# Shaping a minibinder to a strand-rich site on a Theionarchaea protein

A binder at this site had to cover a patchwork. Along the target's strands, isoleucines and tyrosines lay beside a glutamate, a lysine and small polar side chains, with loops offering backbone groups for hydrogen bonding. Covering the nonpolar parts could release ordered water, but any polar group buried along the way would need a new partner.

The target was a formylmethanofuran dehydrogenase subunit E domain-containing protein from unclassified Theionarchaea, possibly a single domain of it, and the binder was a helical protein of 78 residues. No binding was measured; all structures and outcomes came from computational prediction.

Target sequence: MNLPDSFIQQAKAFHGHLGPYLVLGLRMGLLAKNTLNGDPFTLKAEIHTQKTPPWSCILDGIQFSSGCTLGKGNIQVQEDNDIYGIFYKDSQTVKIEIKKEILDSIPHIPREELESYALQLATQKDKDLFDVIS

Starting binder: QPPPPTEAEARFLMHQTAKRLRAGELEGGTERKARRILAKYPSPEAAQEDVAAKARKGTLTDEERELLADIDQALKQS

Here is the predicted structure of the unmutated complex.
Amino acid sequence: MNLPDSFIQQAKAFHGHLGPYLVLGLRMGLLAKNTLNGDPFTLKAEIHTQKTPPWSCILDGIQFSSGCTLGKGNIQVQEDNDIYGIFYKDSQTVKIEIKKEILDSIPHIPREELESYALQLATQKDKDLFDVIS
Amino acid sequence: QPPPPTEAEARFLMHQTAKRLRAGELEGGTERKARRILAKYPSPEAAQEDVAAKARKGTLTDEERELLADIDQALKQS
């Protein structure tokens, strides 16, 4: 699913820059919401990530696209070297994990190319970014 | 010793347990544990809710923890 340009620019303004973890978070949160037919008041998330930048930037993306936010108390964060989310609505659950190939590629991208790479991630297919278990 | 599952992890793993048991995808000790645990509840959804609540409270039984660990391991290998 392609993210609209205006949505990406709103997320960039919220977060402060446009990087690959922000976009991966936007994509993951949207996929979870669509998979579970959720909305900001029924969807809940537990996100596994390192709690420091750049990895923690995924949290801003997830909050922005899924509506699971610290303010509403429907997002929890666990320190983890792997990056995945468990999302649920009532008894329905989905686990969405970033593919290792994607995580392994990001450190090799020159700093001046990170924004253009993030824009490429915004257009890739979900199955090329994530392993999904529902 | 792996850390105990969180509420969200337990909820997800119990959902997977019920799904895979119904599909005939569990075997051996994992299948037996799943059947024993699920038999305590009127529905798989009730089991999921109670086991998730136990994970939140830190009151999972040894058998519940073992089942959830078995399911988690099976998912990593598939």

The binder met the target through its first helix, the loop before it and part of its third helix. Each trial was built on and compared with the baseline, the best design up to that point.

## Trial 1: R11I/K19V

In the binder's first helix, Arg11 lay against target Tyr88 and Thr93, and Lys19 hydrogen-bonded to the backbone of target Ser134. The predicted binding outcome for R11I/K19V, relative to the starting design, was a gain, and it became the baseline. Ile11 kept Tyr88, which binder Ala8 now also reached, while Val19 made no lasting contact. A nonpolar neighbor probably suited the tyrosine ring, though the two replacements were not separated.

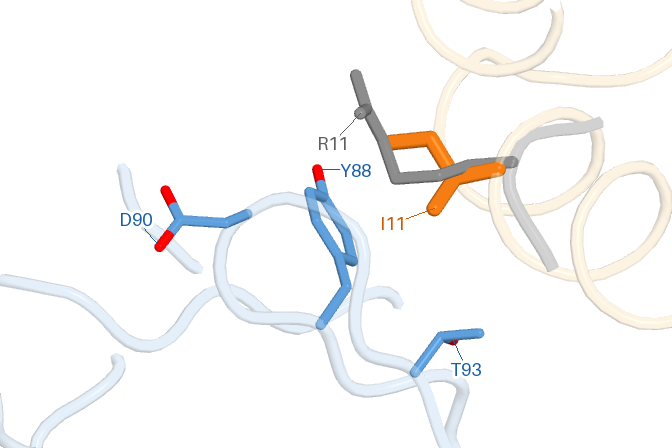
R11I with target Tyr88, Asp90 and Thr93; close-ups show old side chains in gray, new ones in orange and target residues in blue. Each close-up shows one of several predicted models, with close polar atoms joined by dashes; the discussion ignores those that don't recur across predictions.

## Trial 2: F12L/Q77F

Binder Phe12 spread across target Ile86, Thr93, Val94, Lys95 and Ile133, whereas Gln77, in the fourth helix, had no regular partner. The variant was predicted to lower affinity sharply. Leu12 retained only Ile86 and Lys95, Phe77 stayed out of the interface, and binder Thr6 and Glu9 lost some packing. Leucine was probably too small to cover the patch.

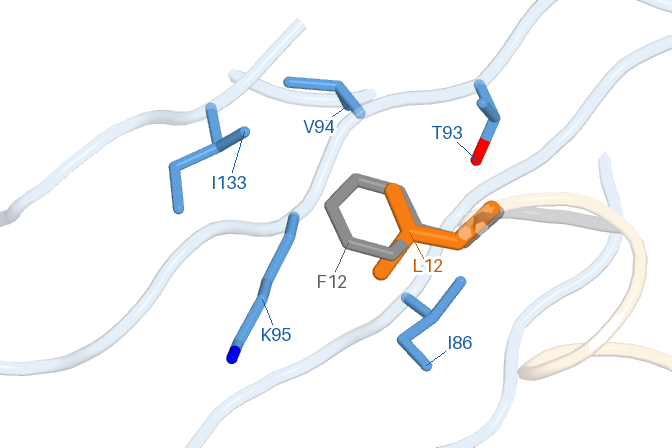
F12L with target Ile86, Thr93, Val94, Lys95 and Ile133.

## Trial 3: I11R/H15Q

Binder Ile11 rested on target Tyr88, and His15, a helical turn away, on Thr93. With I11R/H15Q in place, the binder was predicted to underperform the baseline badly. It could not be placed reliably on the target. Arg11 had been compatible with docking in the starting design, so losing the histidine ring may have contributed.

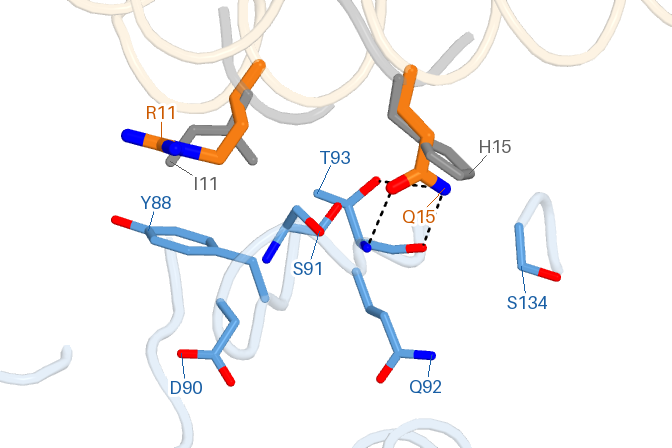
I11R/H15Q with target Tyr88, Ser91, Gln92 and Thr93.

## Trial 4: I11V/F12W

These replacements shortened binder Ile11, beside target Tyr88, and enlarged Phe12, on the patch around Ile86 and Ile133. Once they were made, the binder was expected to grip more loosely than the baseline. Val11 touched Tyr88 and Thr93, and Trp12 added Ser134 to the phenylalanine's partners. However, binder Thr6 left Gln78, Glu9 left Ile86, and Gln16 lost its hydrogen bond to the Ser134 backbone. The larger ring may have shifted the helix.

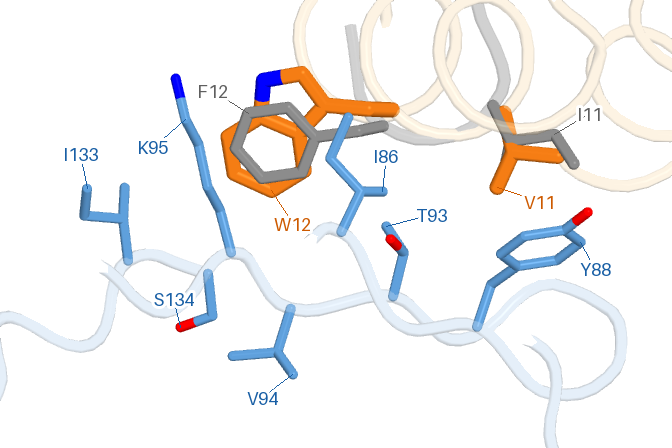
I11V/F12W with target Ile86, Tyr88, Thr93, Lys95, Ile133 and Ser134.

## Trial 5: T6N/I11V

Binder Thr6, in the loop before the first helix, hydrogen-bonded to target Glu46 and leaned on Gln78, while Ile11 touched Tyr88. On assessment, the modelled variant fell far below the baseline. No dependable binding arrangement emerged. Val11 had allowed one in trial 4, casting suspicion on Asn6, which may not reproduce the geometry of threonine's hydroxyl.

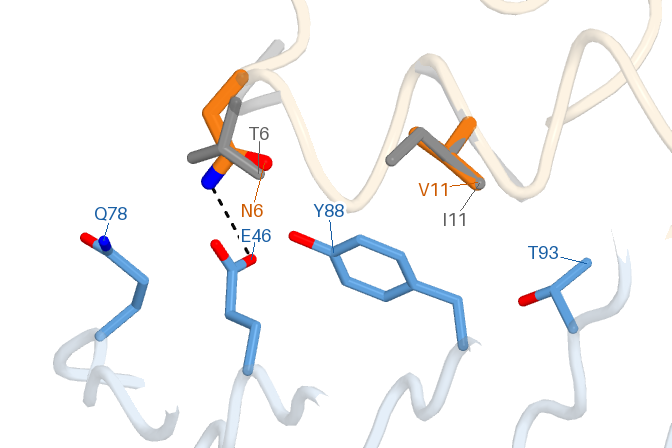
T6N/I11V with target Glu46, Gln78, Tyr88 and Thr93.

## Trial 6: E9D/E45R

Binder Glu9 lay against target Ile86, close to the like charge of Glu46, and Glu45, in the third helix, grazed Ser91. The E9D/E45R variant was predicted to be a much worse binder than the baseline. Asp9 lost Ile86 but stayed near Glu46, while Arg45 settled against Ser91. The shorter acid seemingly gave up packing without escaping repulsion.

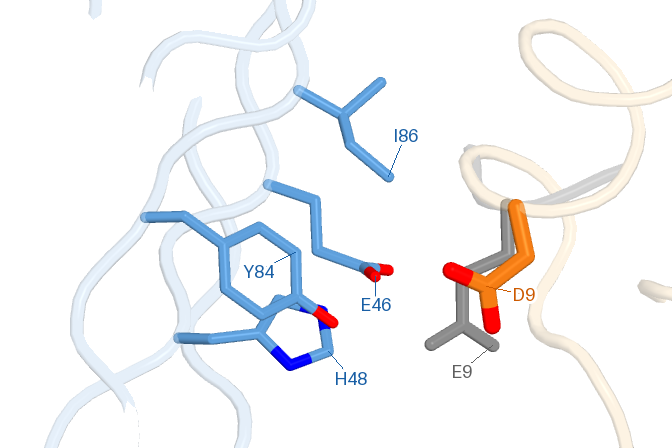
E9D with target Glu46, His48, Tyr84 and Ile86.

## Trial 7: I11L/Q48V

Binder Ile11 contacted target Tyr88, and Gln48, in the third helix, sat against Ser91 and hydrogen-bonded to its backbone. The computed outcome for I11L/Q48V was a gain in binding, making it the new baseline. Leu11 reached both Tyr88 and Thr93. Val48 stayed against Ser91 without the hydrogen bond, and binder Thr6 let go of Gln78. Leucine's shape and stronger helical preference could have helped, although valine may share the credit.

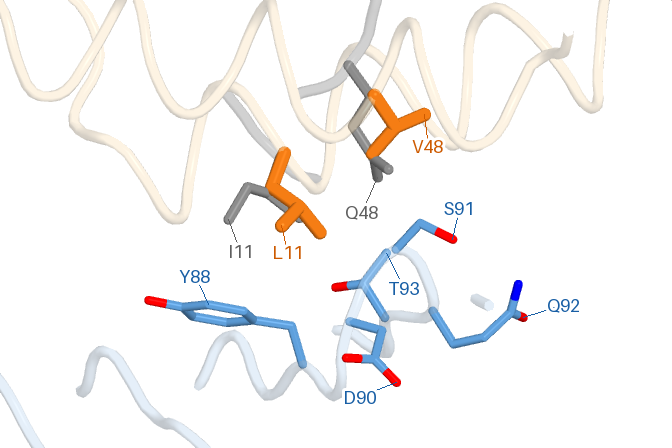
I11L/Q48V with target Tyr88, Asp90, Ser91, Gln92 and Thr93.

## Trial 8: E9D/L11F

Binder Glu9 sat near target Glu46, and Leu11 bridged Tyr88 and Thr93. This variant was modelled as strongly affinity-lowering. Asp9 found a hydrogen bond to Tyr84 but remained near Glu46. Phe11 extended to Ser91, while binder Ala8 lost Tyr88 and Val48 lost Ser91. The ring may have crowded out its neighbors, though Asp9 had also featured in the large loss of trial 6.

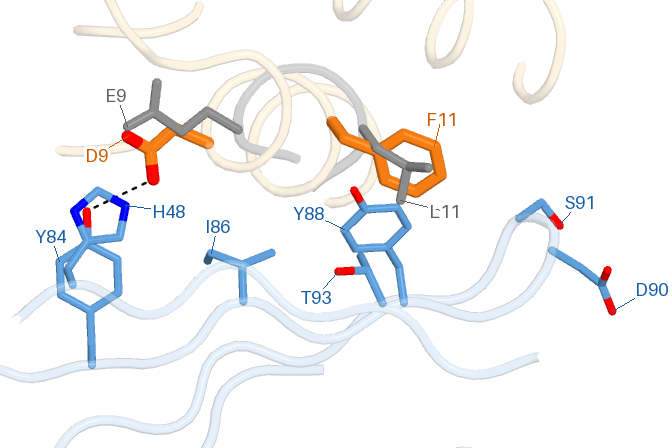
E9D/L11F with target Tyr84, Ile86, Tyr88, Ser91 and Thr93.

## Trial 9: L11R/H15D

Binder Leu11 and His15 both rested on target Thr93, with the leucine also covering Tyr88. With both replaced by charged residues, the binder was predicted to trail the baseline by a wide margin. Its position on the target became uncertain. The cost of stripping water from charges over this uncharged stretch was a plausible cause.

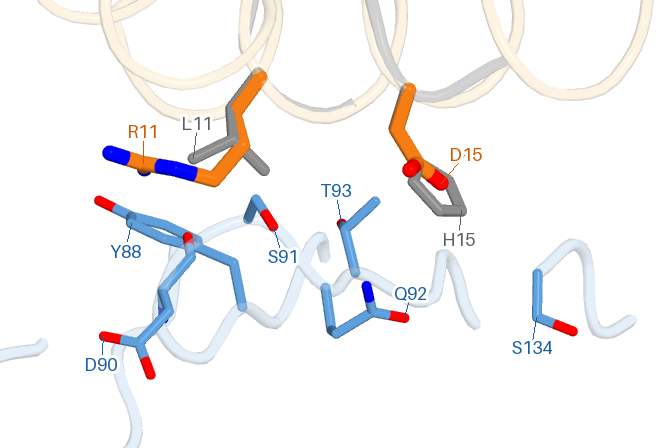
L11R/H15D, laid onto the baseline's pose, with target Tyr88, Ser91, Gln92 and Thr93.

## Trial 10: T6K/V48L

Binder Thr6 hydrogen-bonded to target Glu46, and Val48 touched Ser91. After T6K/V48L, the expected grip was far looser than the baseline's. The prediction settled on no trustworthy complex. Lysine might in principle have paired with the glutamate, but either longer side chain could have been a poor fit.

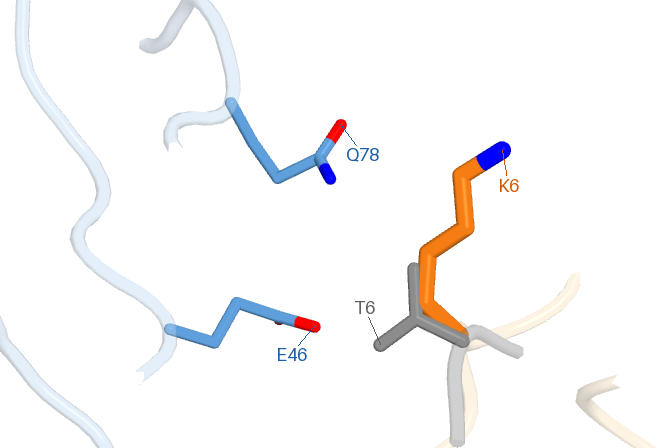
T6K with target Glu46 and Gln78.

## Trial 11: E9K/F12L

E9K reversed the binder's charge next to target Glu46, and F12L removed the ring covering Ile86, Thr93, Lys95 and Ile133. In the computed comparison, the variant underperformed the baseline. Lys9 lay against Ile86 with no salt bridge to Glu46, and Leu12 again held only Ile86 and Lys95. Binder Leu11 gained Ser91 and Gln16 gained Ile133, but His15, Glu45 and Val48 lost their packing. Any relief from repulsion was apparently outweighed by the poorer fit.

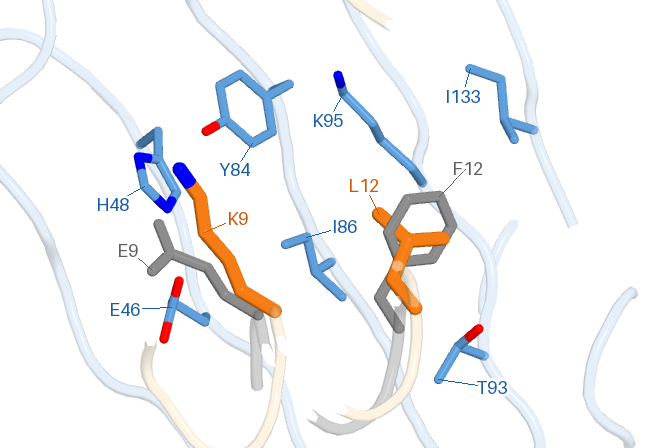
E9K/F12L with target Glu46, Ile86, Thr93, Lys95 and Ile133.

## Trial 12: A8R/E49P

Binder Ala8 nestled among target Glu46, Ile86 and Tyr88, while Glu49, in the third helix, brushed Asp90 and Ser91. The variant was predicted to be a far poorer binder than the baseline. No convincing docked structure was found. Arginine probably lacked room in the alanine's niche, and proline could have distorted the helix; either might have sufficed.

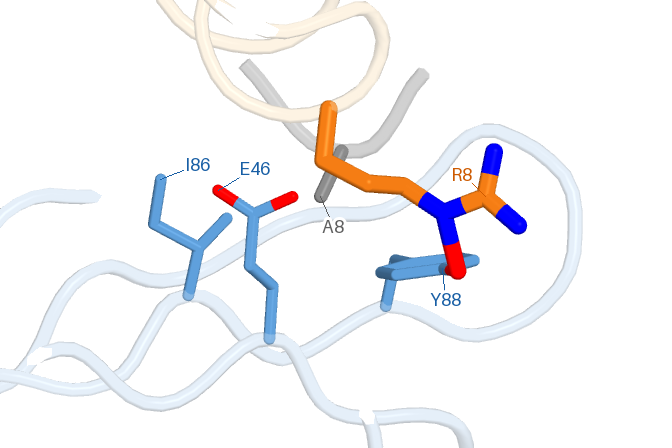
A8R with target Glu46, Ile86 and Tyr88.

## Trial 13: F12Q/V48Q

Binder Phe12 covered the target patch around Ile86 and Ile133, and Val48 met Ser91. The predicted result of making both glutamine was a large loss in binding. The binder had no well-defined placement. Since earlier designs had docked with Gln48, the likelier cause was a flexible amide taking the place of the aromatic ring.

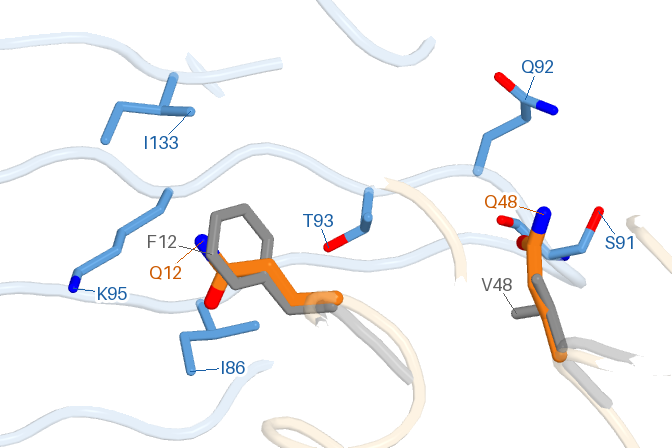
F12Q/V48Q, laid onto the baseline's pose, with target Ile86, Ser91, Thr93, Lys95 and Ile133.

## Trial 14: T6K/E45N

Binder Thr6 held target Glu46 through a hydrogen bond, and Glu45 lay against Ser91. The prediction classed T6K/E45N as greatly weakening affinity. Lys6 only skimmed Glu46 and Gln78, while Asn45 kept Ser91 and added a hydrogen bond to it. That gain apparently could not offset losing threonine's short link to the glutamate.

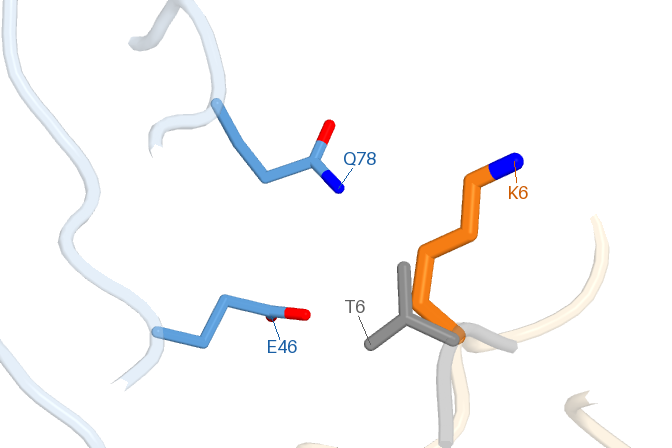
T6K with target Glu46 and Gln78.

## Trial 15: E9L/H15N

Binder Glu9 faced the like charge of target Glu46, and His15 leaned on Thr93. Carrying E9L/H15N, the binder was predicted to fall short of the baseline. Leu9 touched Ile86, and Asn15 hydrogen-bonded to Thr93 and the Ser91 backbone. Meanwhile binder Phe12 lost Ile86, and Glu45 and Val48 lost Ser91, suggesting that the new contacts came at the expense of the overall seating.

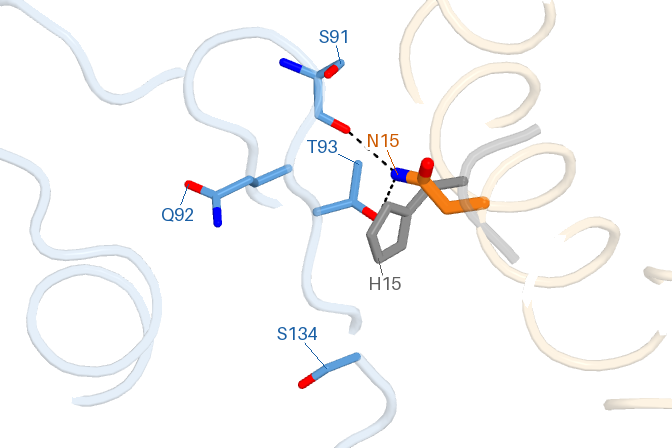
H15N with target Ser91, Gln92, Thr93 and Ser134.

## Trial 16: T6L/E49R

Binder Thr6 hydrogen-bonded to target Glu46, and Glu49 lightly touched Asp90 and Ser91. Once these were replaced, the modelled hold was much looser than the baseline's. Leu6 exchanged Glu46 for Gln78, and Arg49 only grazed Ser91. Binder His15 gained hydrogen bonds to Gln92 and the Thr93 backbone, and Glu9 was no longer close to Glu46. Those changes looked helpful, leaving the missing threonine hydroxyl as a plausible explanation.

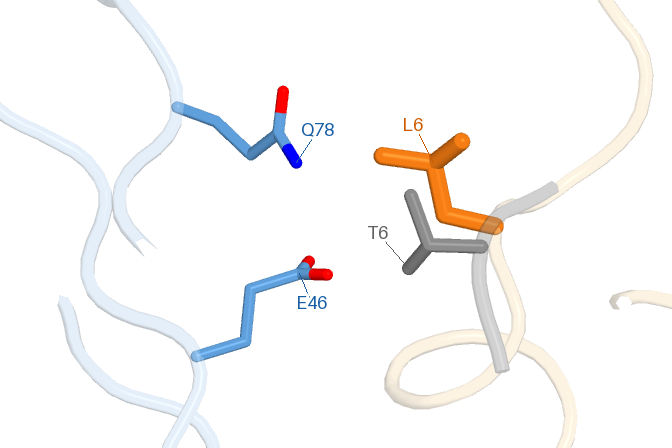
T6L with target Glu46 and Gln78.

## What this target wants from a binder

The best design came from trial 7 and differed from the start by R11L/K19V/Q48V. It was predicted to bind far better than the starting design, with a confidently modelled interface.

Final binder: QPPPPTEAEALFLMHQTAVRLRAGELEGGTERKARRILAKYPSPEAAVEDVAAKARKGTLTDEERELLADIDQALKQS

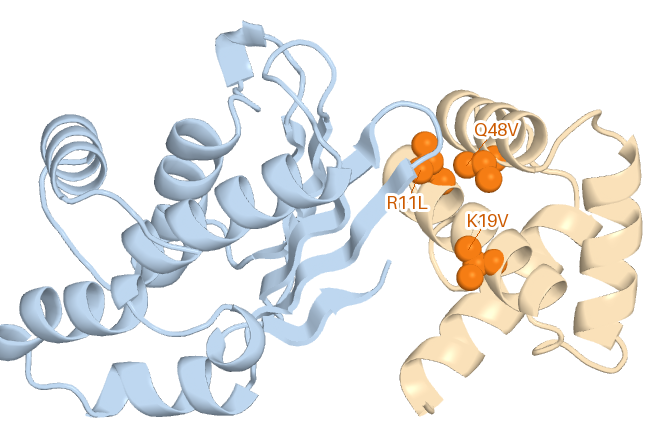
The final complex, with the target in pale blue, the binder in pale orange and side chains that differ from the start as orange spheres.

Replacements always came in pairs, so each position's preference remains an inference. The predictions favored a closely fitted, largely nonpolar face on the binder's first helix: a small Ala8 among target Glu46, Ile86 and Tyr88, a medium aliphatic Leu11 over Tyr88 and Thr93, and the ring of Phe12 across Ile86, Thr93, Lys95 and Ile133. Every variant with a smaller, larger or polar residue at position 12 fared worse.

Around that core, the predictions favored keeping binder Thr6 hydrogen-bonded to target Glu46 and His15 against Thr93. Binder Gln16 bonded to the Ser134 backbone, while Glu45 and the compact Val48 supported the Ser91 loop. The starting design's hydrogen bonds from positions 19 and 48 appeared dispensable.

The predictions argued against bulk at binder position 8, arginine or phenylalanine at 11 and aspartate at 9. Neither relieving the like-charge pairing at Glu9 nor adding hydrogen bonds improved any variant, and such changes seemed not to repay a disturbed fit at the threonine or the nonpolar core.